# Mutations at the interface of an antibody Fv and an EthD domain-containing protein

The antibody Fv covers a largely helical surface, bordered by loops, on an EthD domain-containing protein from Sphingobium sp. SA916. All structures and binding effects described here are computed, not measured.

Target: MYVSLAFLKRNPNLTQQEFMDYWINVHAPMCRRILQPFGCRRYTATFPVASSAQATEGLGLDAVVQLAFDTKEQMEEALASPDFGVEERRKSSAHVFDLTAMRDMVGREHDALL

Starting design: VH: EVQLVQSGAEVKKPGASVKVSCKASGYKFTQDFMYWVRQAPGQGLEWIGEILPLDGGTNFNEKFKSRATLTVDTSTSTAYLELSSLRSEDTAVYYCARGPPLDYWGQGTLVTVSS VL: DIQMTQSPSSLSASVGDRVTITCKASQNIYKFLAWFQQKPGKAPKGLIRSASYLQSGVPSRFSGSGSGTDFTLTISSLQPEDFATYYCQQYSAYHTTFGQGTKVEIK

This is the structural model for those sequences.
């Protein structure tokens, strides 16, 4: 699979819980509607757990978000999509993320259990 | 500490324009939306619109869209509301607020529109 | 847009009373609701965000509860400085909206 990873810090005005709640209940459902036409196979967020709180300080991240696609072309089309929801997604992203701290990686995922 | 300091009261005639400023401090000005809300005498809160300083993108209440202009100056961390074609029913206190939620508010700017 | 309806529109109470104000949303806003206090001639002041998170410096007699469409602000023992108008705001939807306000007056 081809994947896009976003390495995210929350908006500094939010607590970790507020960040998670908004992402899960507002941000992700909206983005899911945008991604569906492009054949997105997986859309997930990984949030730090309490047992890794010390590791979180070392990494400086509040989430890693993944998008997965069957082909590179599907991924590129989805990421480049001009969408009527650009304003809605942009407003939501400014509320939930530190937009100046975002980092991305695109790559190929290998599942060693398959 | 988050602070929003607004420009002083204005007296205008019908048909004029007004420009209210809001200087922000104590947070990352470019990251959060600046909202503009007004309150007519004895009335509730009415949303005018909002601007994201990072890119200047705006959203408006349809009632104000044709008459309101929102701008920012990121070098001074200042937001501006300009309202044109003023009428007597535009007499209100105009607030800037950071959000959402709108947890920090400016002190308000009274705009009086009278003949 | 999401309509926010506060109840009651006004109430009279005495110092020491328990006061309850409700806010109802026309659709699910999860817990993305804030409460504000406004005293006459003053700007609104944030009390609570995320339905139940008390803002810094707000007295512990203020509390918020609810999720979905039904939300409550409670003042456990009303103080002289609490006579004000209270507003709710939803920030779940693209366009944020306010309740019409609840005026708390001296009995």
């Amino acid at each position: 699979m081809y994947v896009s990873l976003a390495f995210l810090k929350r908006n500094p005005n939010l607590t970790q819980q507020e960040f998670m709640d908004y992402w899960i209940n507002v941000h992700a459902p909206m983005c899911r509607r945008i991604l569906q036409p492009f054949g997105c196979r997986r859309y997930t967020a990984t949030f730090p757990v309490a047992s890794s709180a010390q590791a979180t300080e070392g990494l400086g991240l509040d989430a890693v978000v993944q998008l997965a696609f069957d082909t590179k072309e599907q991924m590129e089309e989805a990421l480049a999509s001009p969408d009527f929801g650009v304003e809605e997604r942009r407003k939501s992203s400014a509320h939930v993320f530190d937009l100046t701290a975002m980092r991305d990686m695109v790559g190929r995922e290998h599942d060693a259990l398959l | 500490e988050v602070q929003l300091v607004q420009s002083g009261a204005e007296v205008k005639k019908p048909g004029a324009s007004v420009k209210v400023s809001c200087k922000a401090s104590g947070y990352k000005f470019t990251q959060d939306f600046m909202y503009w809300v007004r309150q007519a005498p004895g009335q509730g809160l009415e949303w005018i619109g909002e601007i994201l300083p990072l890119d200047g993108g705006t959203n408006f209440n349809e009632k104000f869209k044709s008459r309101a202009t929102l701008t920012v100056d990121t070098s001074t961390s200042t937001a501006y509301l300009e309202l044109s074609s003023l009428r007597s029913e535009d007499t209100a206190v105009y607030y800037c607020a950071r959000g959402p939620p709108l947890d920090y508010w400016g002190q308000g700017t009274l705009v009086t529109v009278s003949s | 847009d999401i309509q926010m309806t506060q109840s009651p529109s006004s109430l009279s109470a005495s110092v020491g009373d328990r006061v309850t104000i409700t806010c109802k949303a026309s659709q699910n806003i999860y817990k993305f609701l804030a409460w504000f206090q406004q005293k006459p001639g003053k700007a609104p002041k944030g009390l609570i965000r995320s339905a139940s998170y008390l803002q810094s410096g707000v007295p512990s007699r203020f509390s918020g509860s609810g999720s979905g469409t039904d939300f409550t602000l409670t003042i456990s023992s009303l103080q002289p400085e609490d006579f004000a108008t209270y507003y709710c705001q939803q920030y779940s939807a693209y366009h944020t909206t306010f309740g019409q306000g609840t005026k708390v007056e001296i009995k």

Numbering is sequential along each chain, and residues without a heavy-chain or light-chain label belong to the target. Each variant is built on and compared with the working design, the best so far, and its mutations are kept only where stated.

## CDR-H1 and the surrounding loops

Variant 1 pairs heavy-chain Q31H with light-chain A93S. The glutamine hydrogen-bonds to the backbone of Ala94, Phe97 and Leu99 and lies against Asp98, while the alanine has no steady contact. The modelled interaction becomes much weaker, with no reliable pose. Histidine may be unable to reproduce those backbone bonds in this setting.

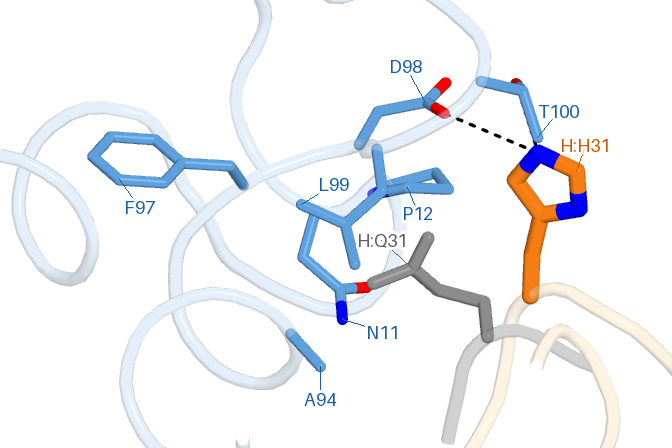
Heavy-chain Q31H is shown with the old side chain gray, the new one orange, and target residues, including Ala94, Phe97 and Leu99, blue. Each close-up shows one of several predicted models, with close polar atoms joined by dashes; the text goes by what most predictions agree on, which may be fewer bonds.

Variant 2 combines heavy-chain F33L, N59S and R98T with light-chain Y30R. The original residues respectively pack against Lys91, graze Glu87 and Lys91, hydrogen-bond to Asn13, and rest on Asn25. A much weaker interaction is predicted, and the pose is too uncertain to reveal why.

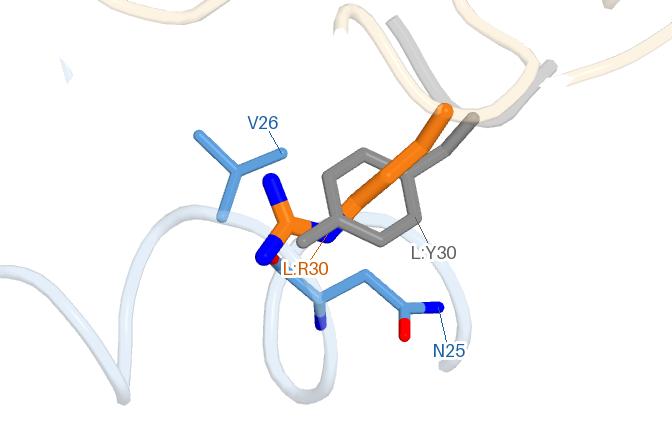
Light-chain Y30R appears beside Asn25 and Val26.

Variant 3 again replaces the backbone-binding glutamine through heavy-chain Q31H, now with heavy-chain G57K at a glycine that skims Arg90. The modelled interaction weakens sharply. No dependable pose emerges, but the mutation shared with variant 1 is the likelier cause.

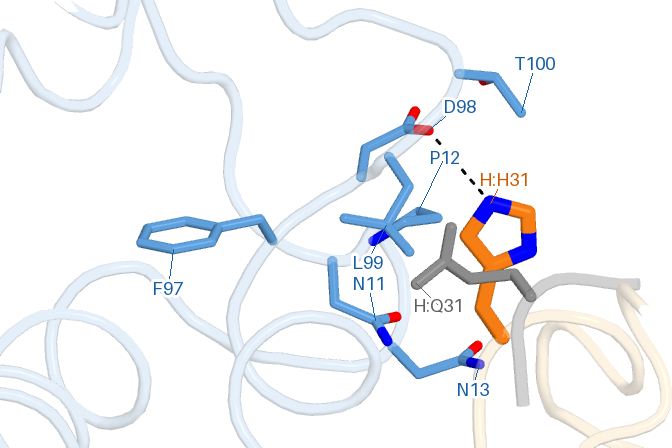
Heavy-chain Q31H is drawn with Asn11 to Asn13 and Phe97 to Thr100.

Variant 4 carries heavy-chain D32E, Y35L and P100K plus light-chain R49K. The aspartate bonds to Asn11 and Asn13, the tyrosine brushes Lys91, the proline contacts His95, and the arginine engages Asn13 and Glu18. Predicted binding is far weaker and the pose unresolved, possibly because several polar contacts are disturbed together.

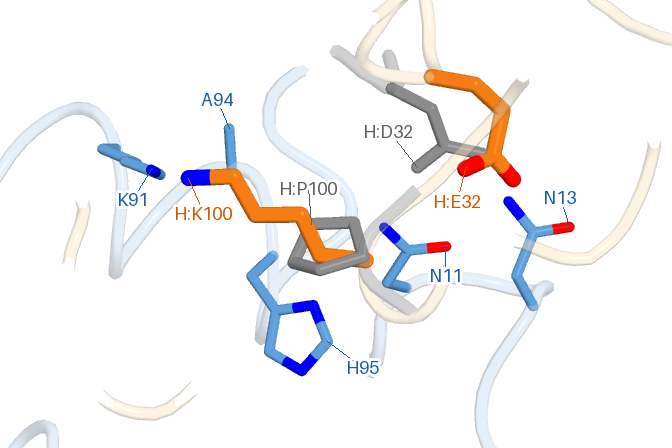
Heavy-chain D32E and P100K are overlaid on the working design's pose near Asn11, Asn13 and His95.

## The second CDRs and neighbouring contacts

Variant 5 introduces light-chain S50N and Y53L, where serine hydrogen-bonds to Glu18 and tyrosine packs against it. The modelled interaction gets weaker. The pose is uncertain, so a poorer fit around Glu18 is only an inference.

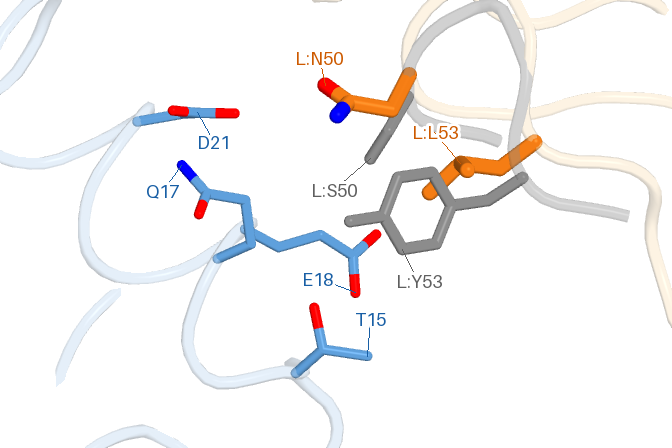
Light-chain S50N and Y53L appear with Gln17, Glu18 and Asp21.

Variant 6 makes heavy-chain Q31F, P100F and L102F, replacing the backbone-binding glutamine, the proline on His95 and a leucine without steady contact. It adds light-chain Y94H at a tyrosine that hydrogen-bonds to Glu87 and also contacts Glu88 and Lys91. The computed interaction is much weaker, without a settled pose. One plausible contributor is that phenylalanine cannot supply glutamine's side-chain hydrogen bonds.

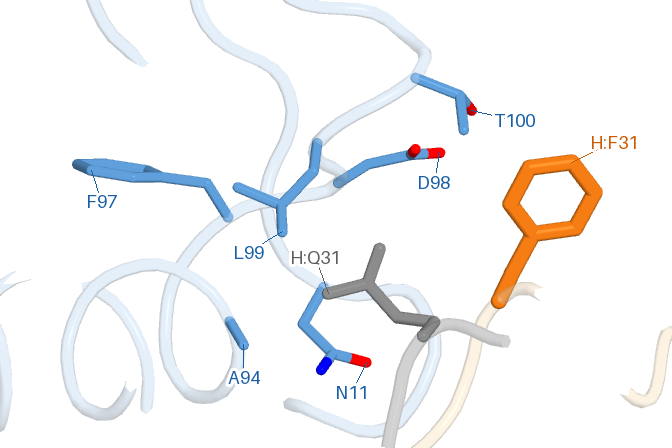
Heavy-chain Q31F is superimposed on the working design's pose beside Ala94, Phe97 and Leu99.

In variant 7, heavy-chain Y35N and L54P replace the tyrosine near Lys91 and a leucine packed against Leu99. Modelled binding weakens greatly. The pose is undetermined, though proline could distort CDR-H2 by restricting its backbone.

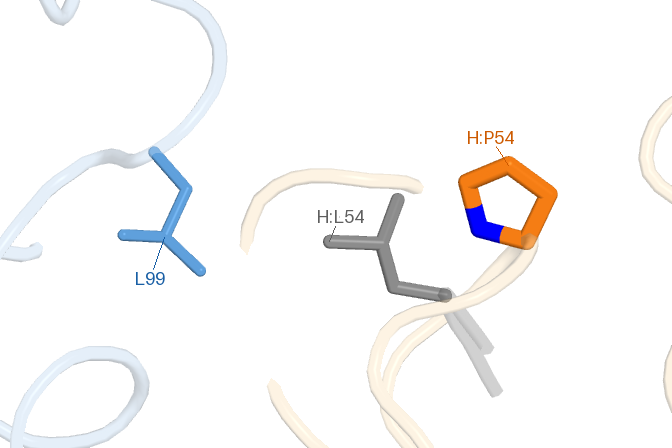
Heavy-chain L54P is shown with Leu99.

Variant 8 joins heavy-chain Q31R, L52F and D55R to light-chain Y53T. Besides the glutamine's backbone bonds, these positions provide packing on Ala94, a salt bridge to Arg90 and packing on Glu18. The predicted interaction is far weaker and lacks a trustworthy pose. Reversing the charge opposite Arg90 may contribute.

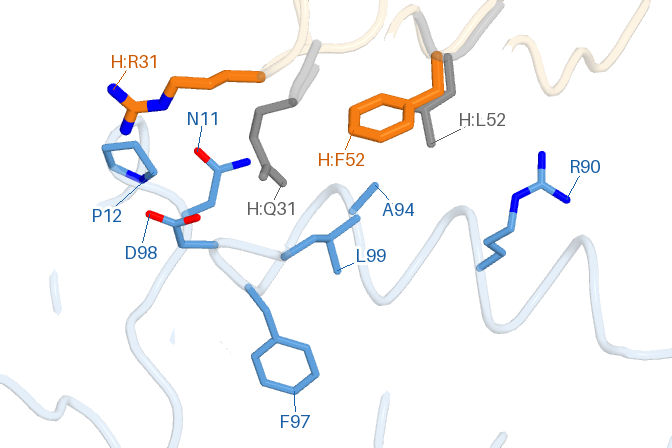
Heavy-chain Q31R and L52F are laid onto the working design's pose near Arg90, Ala94 and Asp98.

## Contacts around Glu87, Lys91 and the target loops

Variant 9 contains heavy-chain D32K and E50L with light-chain K31Q and Y94W. The aspartate bonds to Asn11 and Asn13, the glutamate pairs with Lys91, the lysine grazes Asp21, and the tyrosine bonds to Glu87. A large weakening is computed. No clear pose results, but leucine cannot maintain the Lys91 salt bridge, a likely cost.

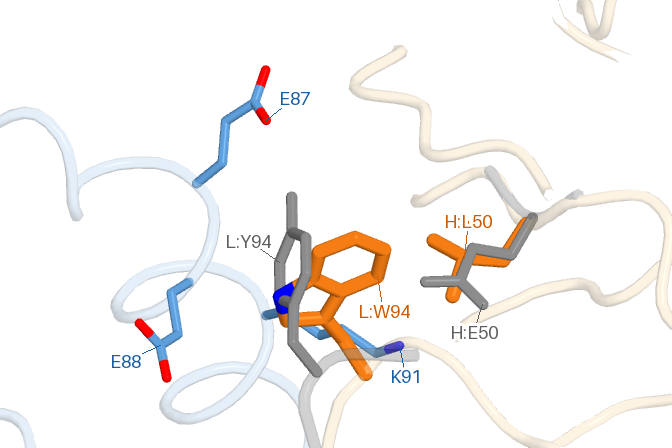
Light-chain Y94W and heavy-chain E50L are overlaid on the working design's pose with Glu87, Glu88 and Lys91.

Variant 10 changes the backbone-binding glutamine and the tyrosine on Glu87 through heavy-chain Q31H and light-chain Y94H. Heavy-chain G56S and light-chain S52T accompany them at positions lacking steady contacts. The modelled interaction gets much weaker. Its pose is unreliable, though the result fits a dependence on the glutamine.

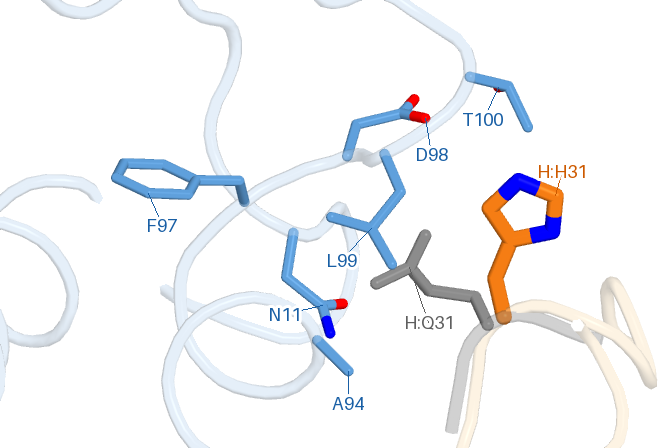
Heavy-chain Q31H is placed on the working design's pose beside Ala94 and Phe97 to Thr100.

Variant 11 brings together heavy-chain Q31N, D32A and P100L and light-chain Y94G. The old residues engage the backbone around Phe97, the Asn11 loop, His95 and Glu87, respectively. Predicted binding is weaker. Shorter side chains may fall short of their partners, although no firm pose confirms this.

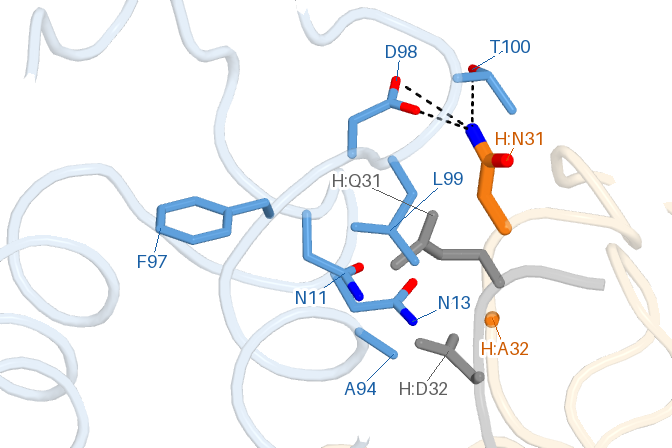
Heavy-chain Q31N and D32A appear with Asn11, Asn13 and Phe97.

Variant 12 makes heavy-chain F33Y and light-chain Y94H, altering two rings that contact Lys91. The modelled interaction is essentially unchanged. The new tyrosine packs against Lys91 and Ala94, while the histidine keeps its predecessor's packing but loses the Glu87 hydrogen bond. Added packing, including heavy-chain Asn59 against Glu87, may offset that loss. Neither mutation is retained.

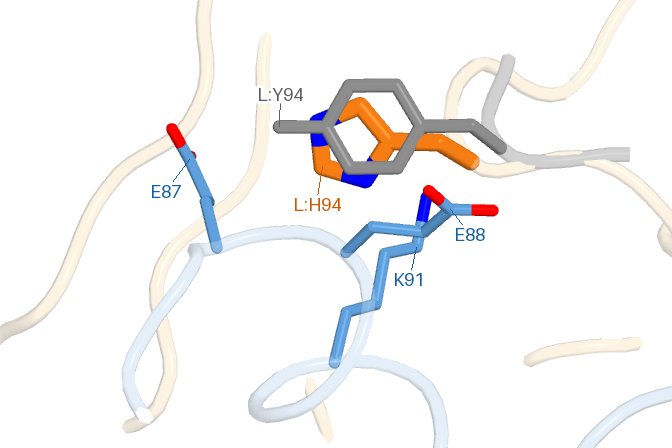
Light-chain Y94H is shown among Glu87, Glu88 and Lys91.

Variant 13 combines heavy-chain Q31H and L52F, both at residues touching Ala94, with light-chain A93S and Y94H, at the noncontacting alanine and the tyrosine on Glu87. The computed interaction weakens greatly, leaving no credible pose. Loss of the glutamine is again a plausible cause.

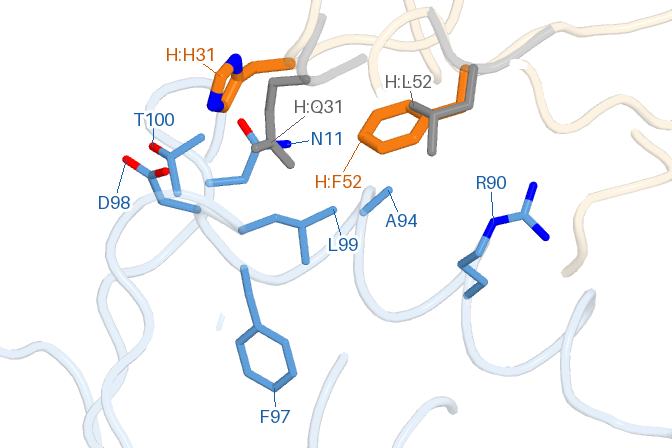
Heavy-chain Q31H and L52F are superimposed on the working design's pose near Arg90, Ala94 and Leu99.

## The helical face from Tyr22 to His95 and Glu87

Variant 14 carries light-chain K31Y, F32Y, Y53R and Y94M. The lysine skims Asp21, the phenylalanine covers Asp21, Tyr22 and Val26, and the tyrosines contact Glu18 and the Glu87 helix. Much weaker binding is predicted. Without a reliable pose, contacts cannot explain the loss.

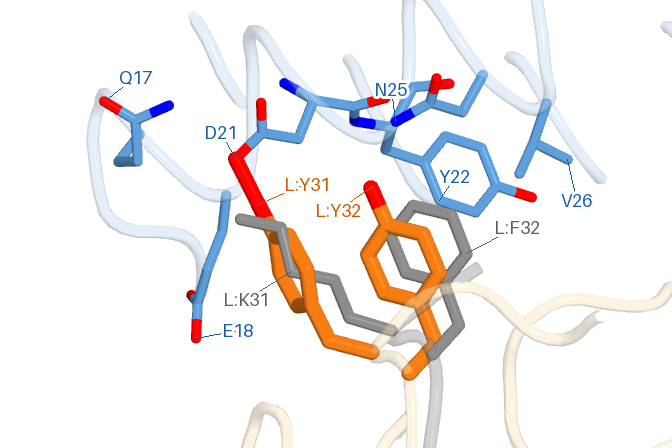
Light-chain F32Y and K31Y are drawn with Asp21, Tyr22 and Val26.

Variant 15 introduces heavy-chain D32S and P100F, replacing the aspartate bonded to Asn11 and Asn13 and the proline on His95. The modelled interaction gets stronger, and this becomes the working design. The phenylalanine reaches Leu14, Tyr22 and His95, whereas the serine only brushes Asn11. Heavy-chain Gln31 now bonds to Asn11, Asp98 and Thr100, and heavy-chain Lys28 loses its bonds to the latter two. Broader aromatic packing probably outweighs the lost polar contacts, though neither mutation is tested alone.

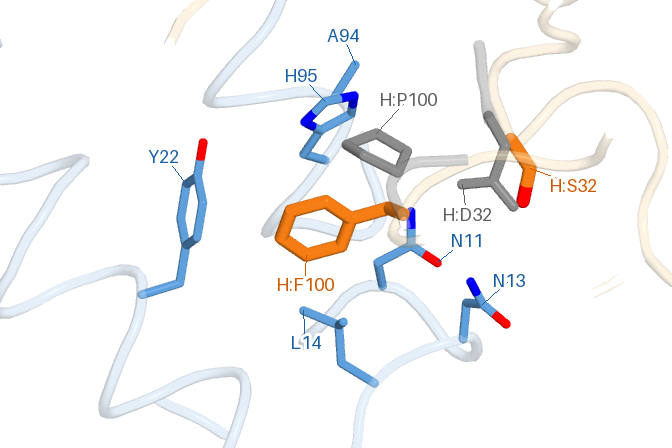
Heavy-chain P100F and D32S appear with Asn11, Leu14, Tyr22 and His95.

Variant 16 adds heavy-chain Q31H, Y35N and G57K and light-chain Y94H. In the working design, the respective residues bond to Asn11, Asp98 and Thr100; bond to His95; lack steady contact; and pack against Glu87, Glu88 and Lys91. The modelled interaction becomes much stronger, and all four mutations are carried forward.

The pose shifts. Heavy-chain His31 packs against Pro12 and Asp98 and keeps hydrogen bonds to Asp98 and, through its backbone, Asn11. Heavy-chain Lys57 forms a salt bridge with Glu87 despite lying against the like-charged Arg90. Heavy-chain Asn35 has no steady contact, light-chain His94 rests on Glu87, and heavy-chain Tyr27 and Lys28 gain contacts along Pro12 and Asn13. The salt bridge and loop contacts may together explain the gain. All four mutations also occur in weaker variants, which suggests that context matters: after variant 15, the glutamine no longer holds the backbone bonds that histidine may fail to reproduce.

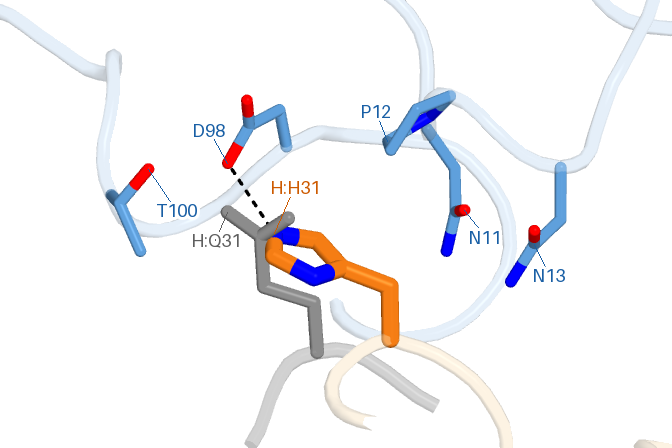
Heavy-chain Q31H is shown with Asn11, Pro12, Asn13, Asp98 and Thr100.

Variant 17 pairs heavy-chain N59F, at an asparagine hydrogen-bonded to Glu87, with light-chain S92T, at a serine grazing Glu88. The predicted interaction is far weaker. In a shifted pose, the phenylalanine packs against Glu87 and Lys91, the threonine skims Tyr22 and Val26, and heavy-chain Ser32 loses its bond to Asn13. A nonpolar ring is probably a poor substitute for a hydrogen-bond donor beside Glu87, although the threonine may also matter.

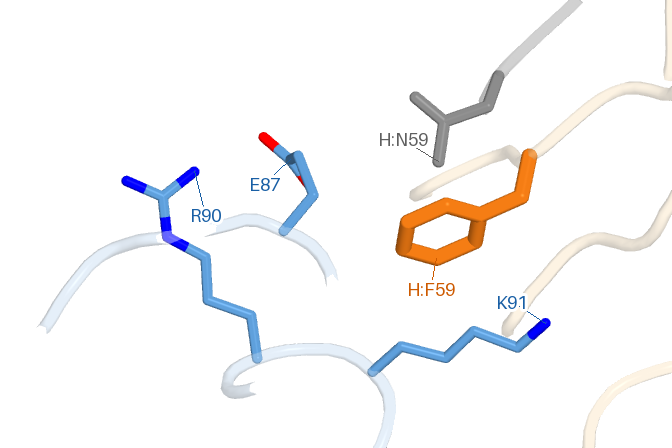
Heavy-chain N59F appears beside Glu87, Arg90 and Lys91.

## The interface as a whole

Variant 16 is the best design overall, with a much stronger modelled interaction than the start. It carries heavy-chain Q31H, D32S, Y35N, G57K and P100F and light-chain Y94H.

Final design: VH: EVQLVQSGAEVKKPGASVKVSCKASGYKFTHSFMNWVRQAPGQGLEWIGEILPLDGKTNFNEKFKSRATLTVDTSTSTAYLELSSLRSEDTAVYYCARGFPLDYWGQGTLVTVSS VL: DIQMTQSPSSLSASVGDRVTITCKASQNIYKFLAWFQQKPGKAPKGLIRSASYLQSGVPSRFSGSGSGTDFTLTISSLQPEDFATYYCQQYSAHHTTFGQGTKVEIK

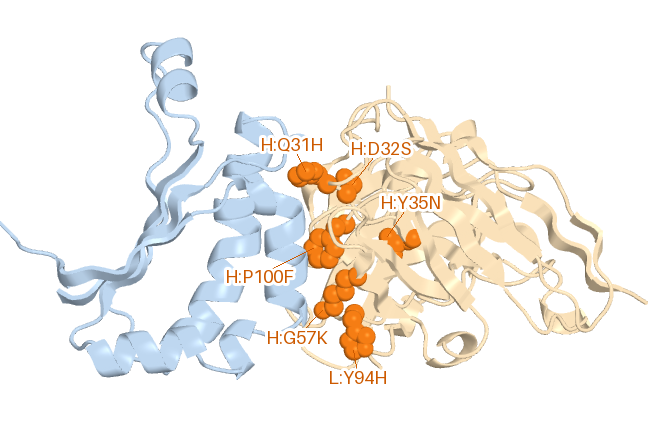
The final complex shows the target in pale blue, the binder in pale orange, and side chains that differ from the start as orange spheres.

The predictions favor aromatic packing on the helices: heavy-chain Phe100 on Lys91, Ser92 and His95, heavy-chain Phe33 on Lys91 and Ala94, and light-chain Tyr30 and Phe32 around Met30. They also favor opposite charges, with heavy-chain Glu50 meeting Lys91, heavy-chain Lys57 meeting Glu87 and light-chain Arg49 meeting Glu18. Hydrogen-bonding side chains at heavy-chain His31, Ser32 and Asn59 suit Asp98, Asn13 and Glu87, respectively.

The predictions argue against nonpolar replacements at heavy-chain positions 50 and 59, proline at heavy-chain position 54, and replacing heavy-chain Gln31 while it holds the target backbone. Because every variant carries several mutations, these preferences apply to combinations and may change when the pose moves.